# Fitting a nanobody to a helical patch on a bacterial protein

The target is a bacterial CXXX repeat peptide modification system protein, or possibly one domain of it: MKNEMVGVVLESEKEEILQLYERKTALQELINSFNDTAMIHDNLYERIVKDLGQTMVAMENWWACTSKKYQWKRHPDSNWTIDFNTNEINLVRSEVNA

The starting binder is a nanobody, numbered sequentially along its chain rather than by an antibody scheme: EVQLVESGGGLVQAGESLRLSCAASGSTRIFKFGGWYRQPPGKQREGVAAISSSGLTVYAESVKGRFAISKANAKNTVYLQMNSLRPEDTAVYYCKVLIRNTIYWGQGTQVTVSS

Backbone model:
Amino acid sequence: MKNEMVGVVLESEKEEILQLYERKTALQELINSFNDTAMIHDNLYERIVKDLGQTMVAMENWWACTSKKYQWKRHPDSNWTIDFNTNEINLVRSEVNA
Amino acid sequence: EVQLVESGGGLVQAGESLRLSCAASGSTRIFKFGGWYRQPPGKQREGVAAISSSGLTVYAESVKGRFAISKANAKNTVYLQMNSLRPEDTAVYYCKVLIRNTIYWGQGTQVTVSS
């Protein structure tokens, strides 16, 4: 079983985490533009890195609060994912194929 | 083949506003992100503002609340609205854009703010 649906979240809950994922993606895009080591001492770079960290904390908090609210099935070899089209929470195995 | 055309610099008095523009020509592809950097006299180039492909903006602390970066994807142009200008904003301003996987820099435009 590679993918098992274990729950569904509200549209408002999905919108919260979707906005955080979009923000994370945008901030990572900006970080990737700093390919010159001289730029890593720049105040703009430092601001982007700080904002990314804050975004990731907010994402971790969303997963923690939402999983506590709904008590989804958990598995030691699996991670929760969200389908942004269906609002479904799935267990997905964390496998590395050889 | 891609050329960046910067405009909008000049001499202004403290407290006034300027709007910088940076248009990319020679490509119909939307740039992924854009940014503005500046080099004050006798200092290293420093980042001022950046905008992601999705429109997220980030600013250096020294300009936050006074400057606004924006873009017009249809014109392949990035803008910097500079309000409440101060003498320490005096610098050569450079735009930076990413088109596909290549970073392009503008030639620079001088902004001079007199007290």
């Amino acid at each position: 079983m590679k993918n098992e649906m274990v729950g569904v979240v509200l549209e408002s809950e999905k919108e919260e985490i979707l906005q955080l994922y979009e923000r994370k993606t945008a901030l990572q895009e900006l970080i990737n533009s700093f390919n010159d080591t001289a730029m890593i001492h720049d105040n703009l770079y430092e601001r982007i890195v700080k904002d990314l960290g804050q975004t990731m904390v907010a994402m971790e908090n969303w997963w923690a609060c939402t999983s506590k609210k709904y008590q989804w099935k958990r598995h030691p070899d699996s991670n929760w994912t969200i389908d942004f089209n269906t609002n479904e929470i799935n267990l997905v195995r964390s496998e590395v194929n050889a | 083949e891609v050329q960046l055309v910067e405009s909008g610099g000049g001499l202004v008095q403290a407290g006034e506003s300027l709007r910088l523009s940076c248009a990319a020509s020679g490509s119909t592809r939307i740039f992924k992100f854009g940014g503005w950097y500046r080099q004050p006299p006798g200092k290293q180039r420093e980042g001022v503002a950046a905008i992601s492909s999705s429109g997220l903006t980030v600013y250096a602390e020294s300009v936050k609340g006074r400057f606004a970066i924006s873009k017009a994807n249809a014109k392949n142009t990035v803008y910097l609205q500079m309000n409440s200008l101060r003498p320490e904003d005096t610098a050569v301003y450079y735009c930076k854009v990413l088109i596909r996987n290549t970073i392009y820099w503008g030639q620079g435009t001088q902004v001079t703010v007199s007290s």

The site is mostly helical. The target's A26, L27, L30 and I48 form a hydrophobic patch, bordered by the charged E29, R47 and D51 and by a largely polar stretch from N32 to N35. The nanobody covers the patch with CDR2, its second binding loop, while CDR1 and CDR3 meet the target's S33.

Structures and outcomes are computed, not measured, with each swap's effect inferred from how a prediction model rates the interface. Every trial starts from the best design so far, called the parent sequence.

## CDR2 and the hydrophobic patch

What comes of S to A at position 52, V to L at 58 and R to G at 100? The result is a predicted loss. The binder's S52 sits against the target's A26 and L30, its V58 meets L44, R47 and I48, and its R100 has no lasting contact. The variant cannot be placed reliably, so contacts do not explain the loss.

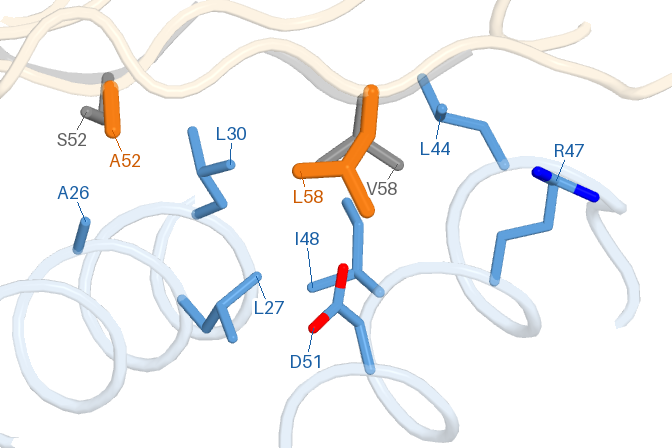
V to L at 58 and S to A at 52 near the target's L30 and I48, with old side chains gray, new ones orange and target residues blue. These views use one predicted model apiece and draw its polar contacts as dashes; the text goes by what most predictions agree on, which may be fewer bonds.

How about S to Y at position 52 with I to V at 103? Predicted binding is far weaker, and no dependable pose emerges. Tyrosine may be too large for serine's place beside the target's A26 and L30, though the CDR3 side chain touching the target's S33 also shrinks.

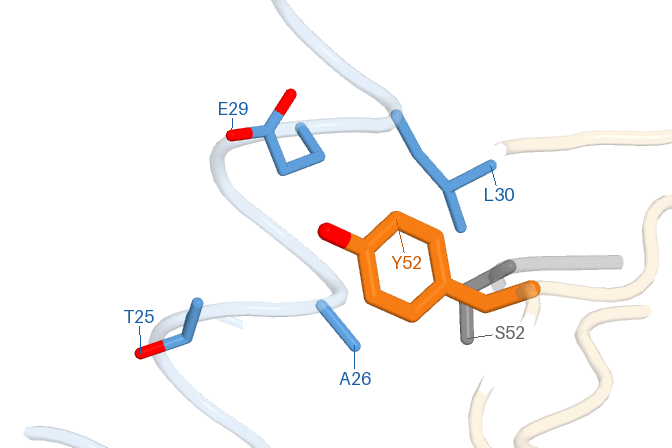
S to Y at 52, beside the target's A26, E29 and L30.

What does V to M at position 58 do alongside R to G at 100? The modelled interface improves greatly, and both swaps enter the parent sequence. M58 keeps the target's R47 and I48, gives up L44 and reaches L27, L30 and D51. Elsewhere, the binder's E61 gains a backbone hydrogen bond to the target's N43, while its I103 eases off S33. Position 100 still has no lasting contact, so long, flexible methionine spreading across the patch is the likelier cause, although neither swap is tested alone.

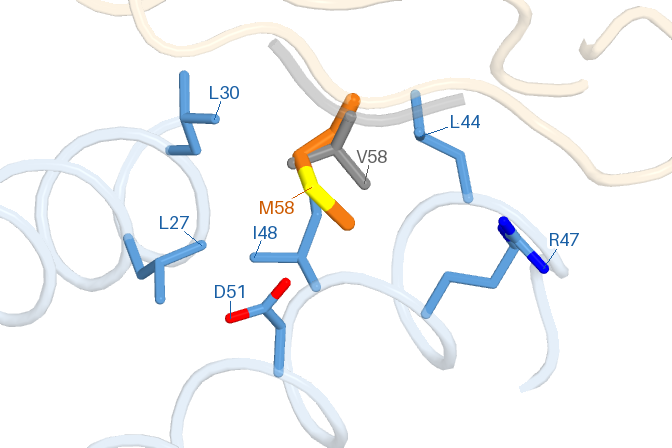
V to M at 58, among the target's L27, L30, I48 and D51.

## The face around the target's L30 and S33

What follows from F to L at position 33, A to R at 50 and K to L at 96? This variant comes out far behind in the prediction, with no settled pose. In the parent sequence, F33 lies on the target's E29 and S33, A50 on its L30, and K96 hydrogen-bonds to its S33 backbone. Leucine's side chain cannot make that bond, and arginine brings bulk and charge to a hydrophobic spot.

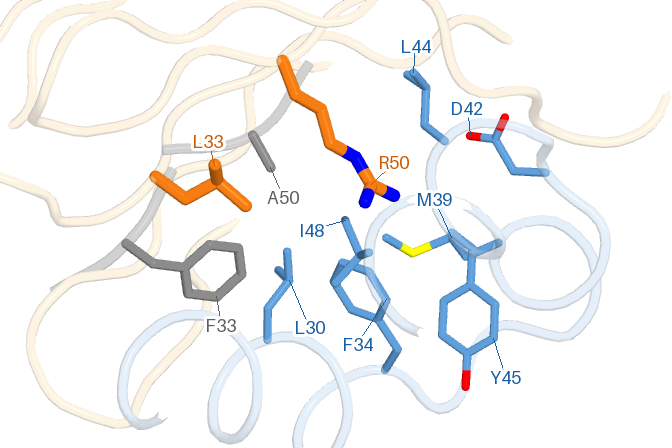
A to R at 50 and F to L at 33, with the target's L30, F34 and L44.

And A to W at position 50, S to F at 52 and Y to Q at 59? The predicted loss is large. Two small side chains facing the target's L30 become rings, which probably crowd the helix despite being hydrophobic. Without a reliable pose, the fate of position 59's backbone bond to the target's R47 is unknown.

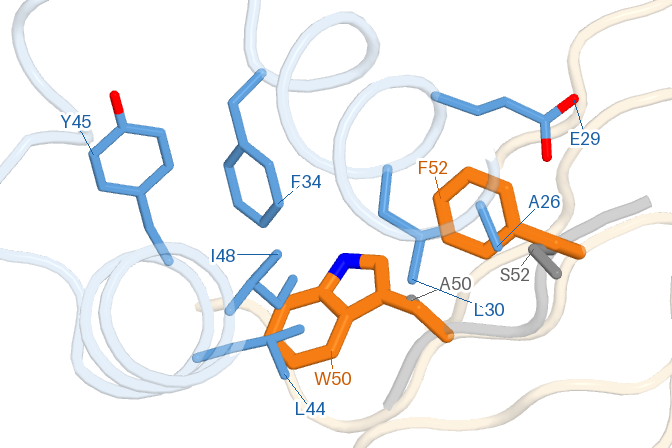
S to F at 52 and A to W at 50, overlaid on the parent's pose near the target's A26 and L30.

Where do S to F at position 52, S to R at 53 and L to W at 56 lead? The modelled interface deteriorates sharply, leaving the binder's placement uncertain. The original residues line one target helix: S52 on A26 and L30, S53 hydrogen-bonded to E29, and L56 on A26 and L27. Enlarging all three may hold CDR2 away from it.

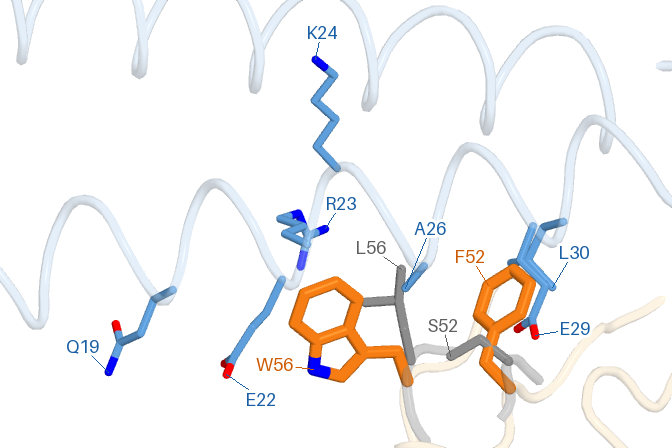
L to W at 56 and S to F at 52, overlaid on the parent's pose by the target's R23, A26 and L30.

What about S to N at position 52 with L to R at 56? Predicted binding is much weaker, with no trustworthy pose. These positions cover the target's A26, L27 and L30, whose side chains offer no partner for an amide or a charge, a plausible reason for the loss.

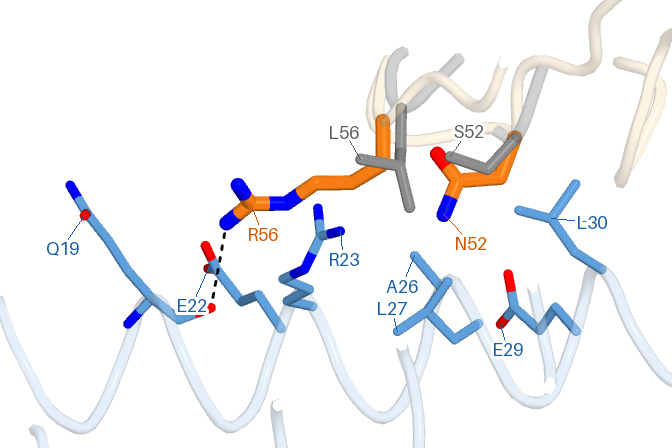
L to R at 56 and S to N at 52, near the target's R23, A26 and L27.

How do S to A at position 52, M to E at 58 and I to Y at 103 fare? They come out about level in the prediction, and the parent sequence stays. A52 preserves serine's contacts. E58 still lies against the target's L27, L30 and I48, but brings its negative charge close to that of D51. Y103 hydrogen-bonds to the target's N32 backbone, and the binder's K96 gains a bond to N35, so new polar contacts may offset the repulsion.

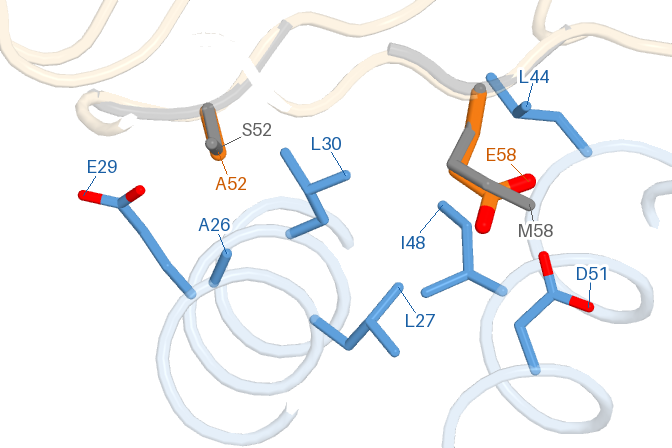
M to E at 58 and S to A at 52, with the target's L30, I48 and D51.

What is the effect of L to I at position 56 and K to Y at 96? It is a large predicted loss, without a clear pose. Isoleucine branches nearer the backbone and may fit the target's A26 and L27 differently, while tyrosine removes the amine that bonds to its S33.

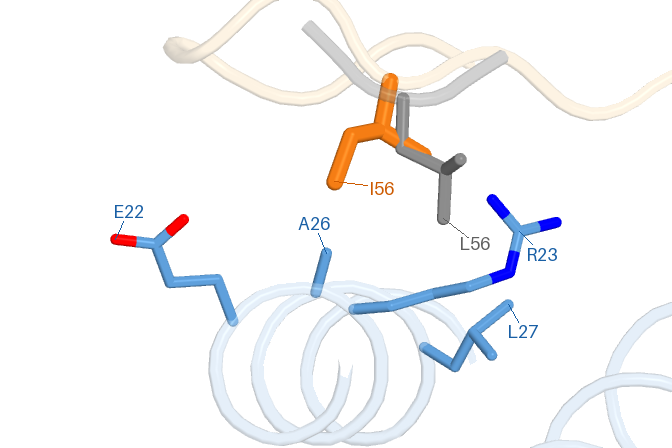
L to I at 56, overlaid on the parent's pose beside the target's A26 and L27.

What happens with A to R at position 50, I to V at 51 and Y to Q at 59? The design falls far behind in the prediction and has no reliable placement. The binder's I51 only grazes the target's L30, and its Y59 bonds to R47 through the backbone. That leaves arginine, replacing a methyl group against L30, as the main suspect.

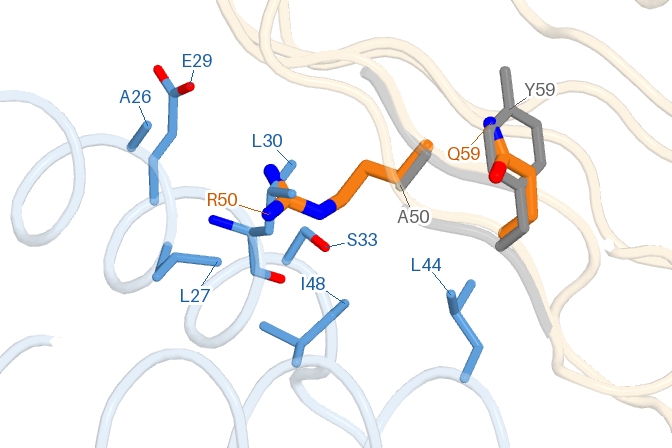
A to R at 50 and Y to Q at 59, overlaid on the parent's pose near the target's L30 and I48.

How does the prediction respond to L to M at position 56 and K to S at 96? The modelled interface deteriorates badly, and the pose is unresolved. Serine is probably too short to reach the target's S33 as lysine does, and methionine may cover the target's A26 and L27 less snugly. The trial cannot separate the two.

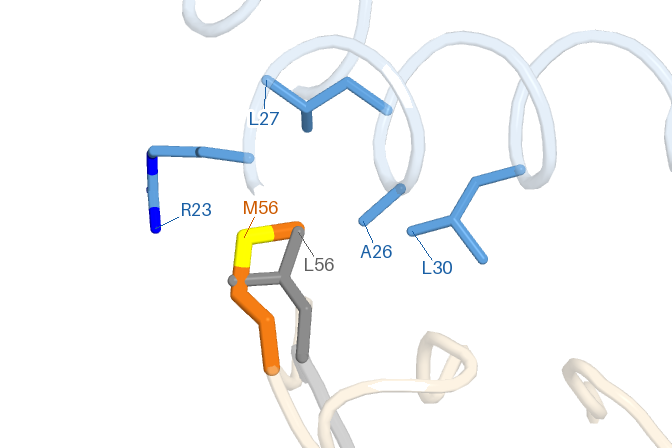
L to M at 56, next to the target's R23, A26 and L27.

## Between the helices and the polar edge

What do S to V at position 54, M to L at 58 and I to N at 103 bring? Predicted binding is far weaker. V54 only brushes the target, while L58 keeps the target's I48 and D51 but loses L27, L30 and R47. The binder's Y37, A50 and S52 also lose packing, though its L98 and W105 gain some. N103 hydrogen-bonds to the target's S33 backbone and N35, which apparently cannot make up for a poorly covered patch.

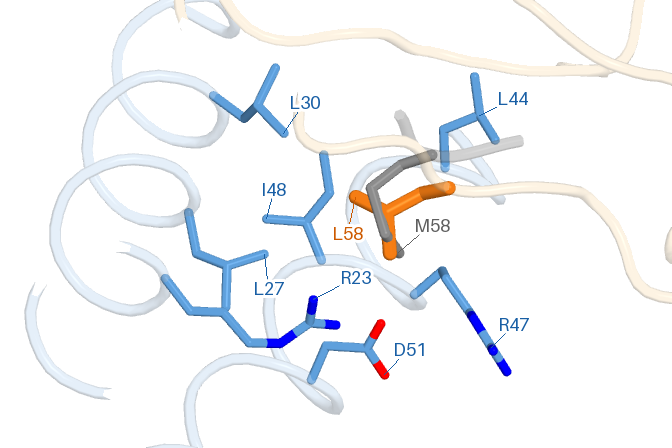
M to L at 58, among the target's L27, L30, I48 and D51.

What if M to L at position 58 comes with S to R at 52 and I to L at 103? A large predicted loss follows, with no firm pose. Leucine may again fall short of methionine's reach, and arginine may crowd the target's A26 and L30. Position 103 has little contact to lose.

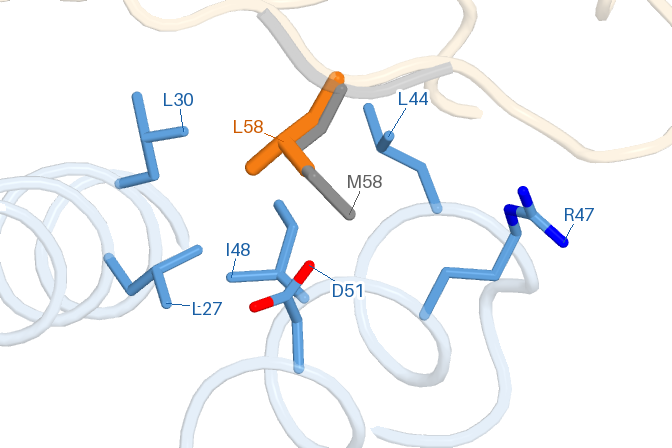
M to L at 58, overlaid on the parent's pose with the target's L27, L30 and I48.

How does A to R at position 50 combine with S to F at 52? The pair comes out far behind in the prediction, and the binder cannot be positioned with confidence. Both original residues touch the target's L30, again suggesting that there is little room above it.

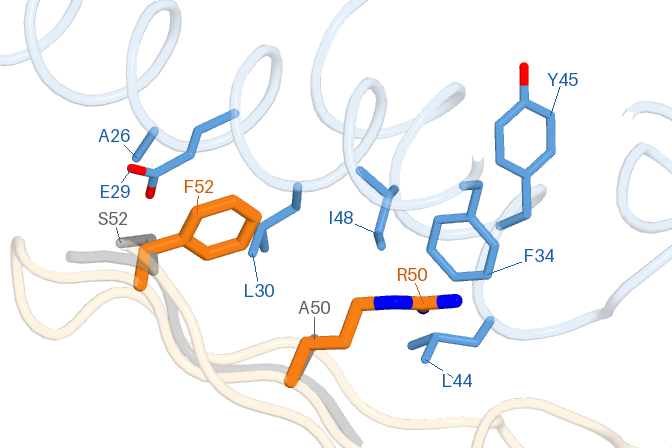
A to R at 50 and S to F at 52, overlaid on the parent's pose by the target's A26 and L30.

And S to H at position 52 with I to T at 103? Predicted binding weakens greatly, with no convincing pose. The binder's I103 only skims the target's S33 and N35, so a histidine ring pressed against the target's A26 and L30 seems the likelier problem.

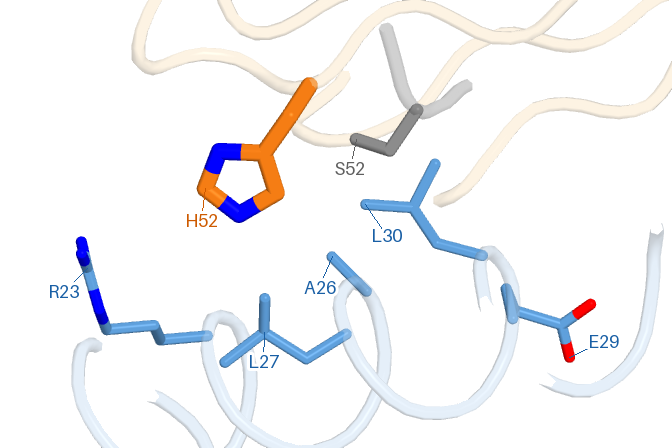
S to H at 52, beside the target's A26, E29 and L30.

What results from R to S at position 29, T to A at 57 and I to F at 103? This is a predicted gain, and all three swaps join the parent sequence. F103 rests on the target's S33, which isoleucine hardly reached, and the binder's K96 adds a hydrogen bond to N35. A broad ring may suit this edge, although positions 29 and 57 could contribute without any lasting target contact.

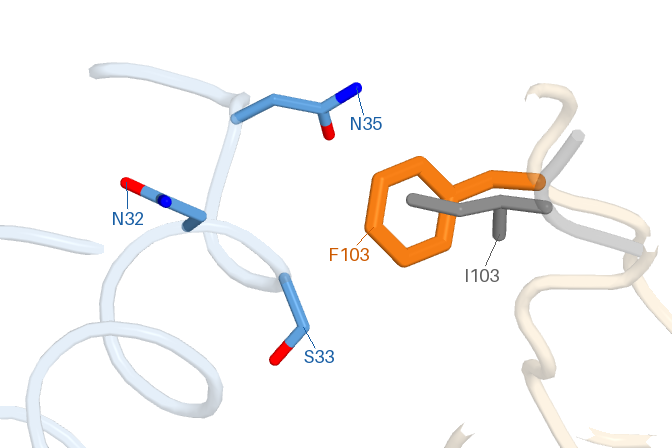
I to F at 103, with the target's N32, S33 and N35.

## The rim of the interface

Where do I to Y at position 51, S to Q at 54 and Y to S at 59 leave the design? It comes out behind in the prediction. Y51 still only grazes the target's L30, S59 keeps the backbone bond to R47, and Q54 gains a hydrogen bond to the A26 backbone. However, the binder's A50, L56 and M58 lose their hold on the target's L30, R23 and L27 respectively, which probably outweighs the new bond.

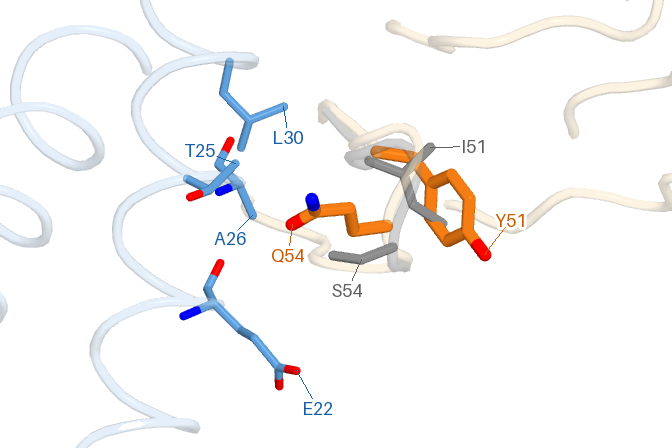
S to Q at 54 and I to Y at 51, near the target's A26 and L30.

What about I to V at position 51, Y to K at 59 and F to Y at 103? Predicted binding is about the same, so the parent sequence stands. Positions 51 and 59 keep their contacts, and Y103 adds a hydrogen bond to the target's N32 backbone while staying on S33. The binder's F33 shifts from the target's E29 to L30, which A50 no longer covers, and the changes seem to balance.

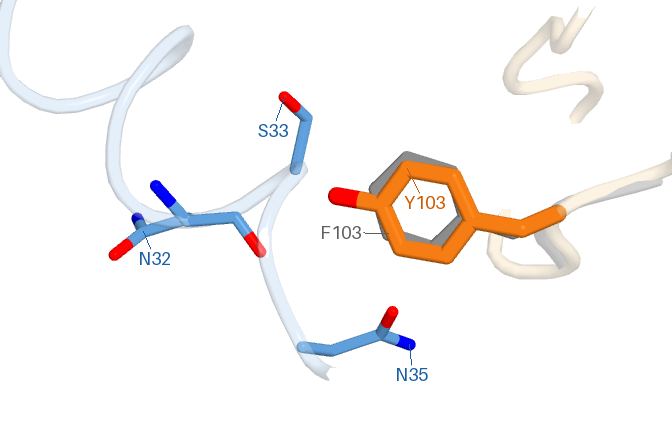
F to Y at 103, beside the target's N32, S33 and N35.

How do F to Y at position 33, I to L at 51 and S to R at 53 compare? The modelled interface holds roughly steady, and the swaps are not kept. Y33 covers the target's E29 and S33 as phenylalanine does, and L51 remains peripheral. R53 keeps the backbone bond to the target's E29 but loses serine's side-chain bond, forming no salt bridge in its place. A new bond from the binder's Y37 to the target's S33 backbone may compensate.

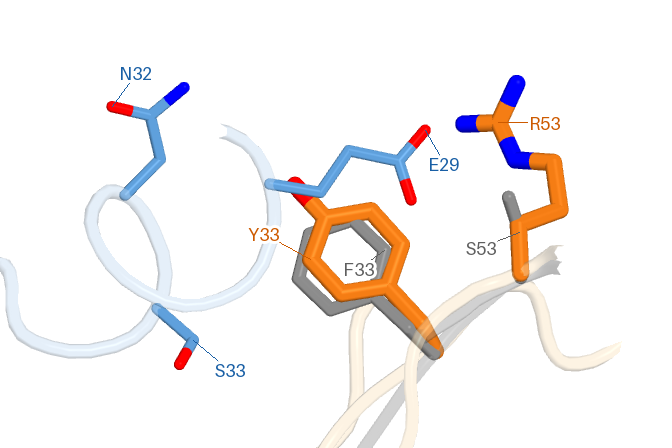
F to Y at 33 and S to R at 53, with the target's E29, N32 and S33.

## The whole interface

The best design comes out far ahead of the start in the prediction. It carries R to S at position 29, T to A at 57, V to M at 58, R to G at 100 and I to F at 103: EVQLVESGGGLVQAGESLRLSCAASGSTSIFKFGGWYRQPPGKQREGVAAISSSGLAMYAESVKGRFAISKANAKNTVYLQMNSLRPEDTAVYYCKVLIGNTFYWGQGTQVTVSS

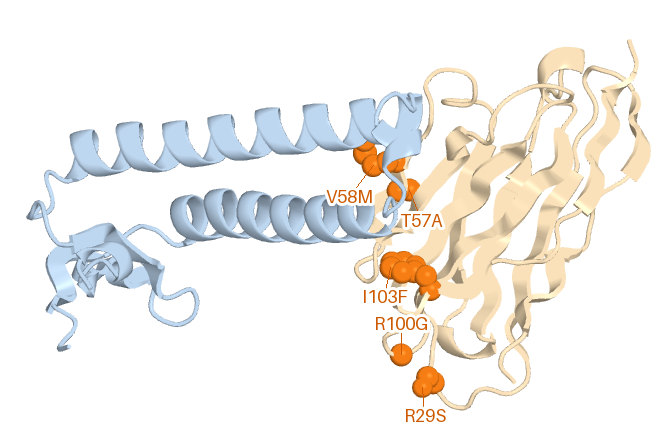
The final complex, with the target pale blue, the binder pale orange and side chains that differ from the start as orange spheres.

The predictions favor a CDR2 that lies close against the target's hydrophobic patch. That means alanine at binder position 50, serine or possibly alanine at 52, leucine at 56, and a long, unbranched methionine at 58 to span the target's L27, L30 and I48. Around the target's S33, they favor lysine at 96 as a hydrogen-bond donor and aromatic rings at 33 and 103. Positions 53 and 59 can bond through their backbones and appear more tolerant, while the framework's Y37, G47 and E61 extend the interface over the target's F34, M39, D42 and R47.

Because the swaps come in groups, the warnings are inferences. The predictions argue against larger side chains at 50 or 52, leucine at 58, and replacing L56 or K96, and against gaining a hydrogen bond at the rim at the cost of packing in the center.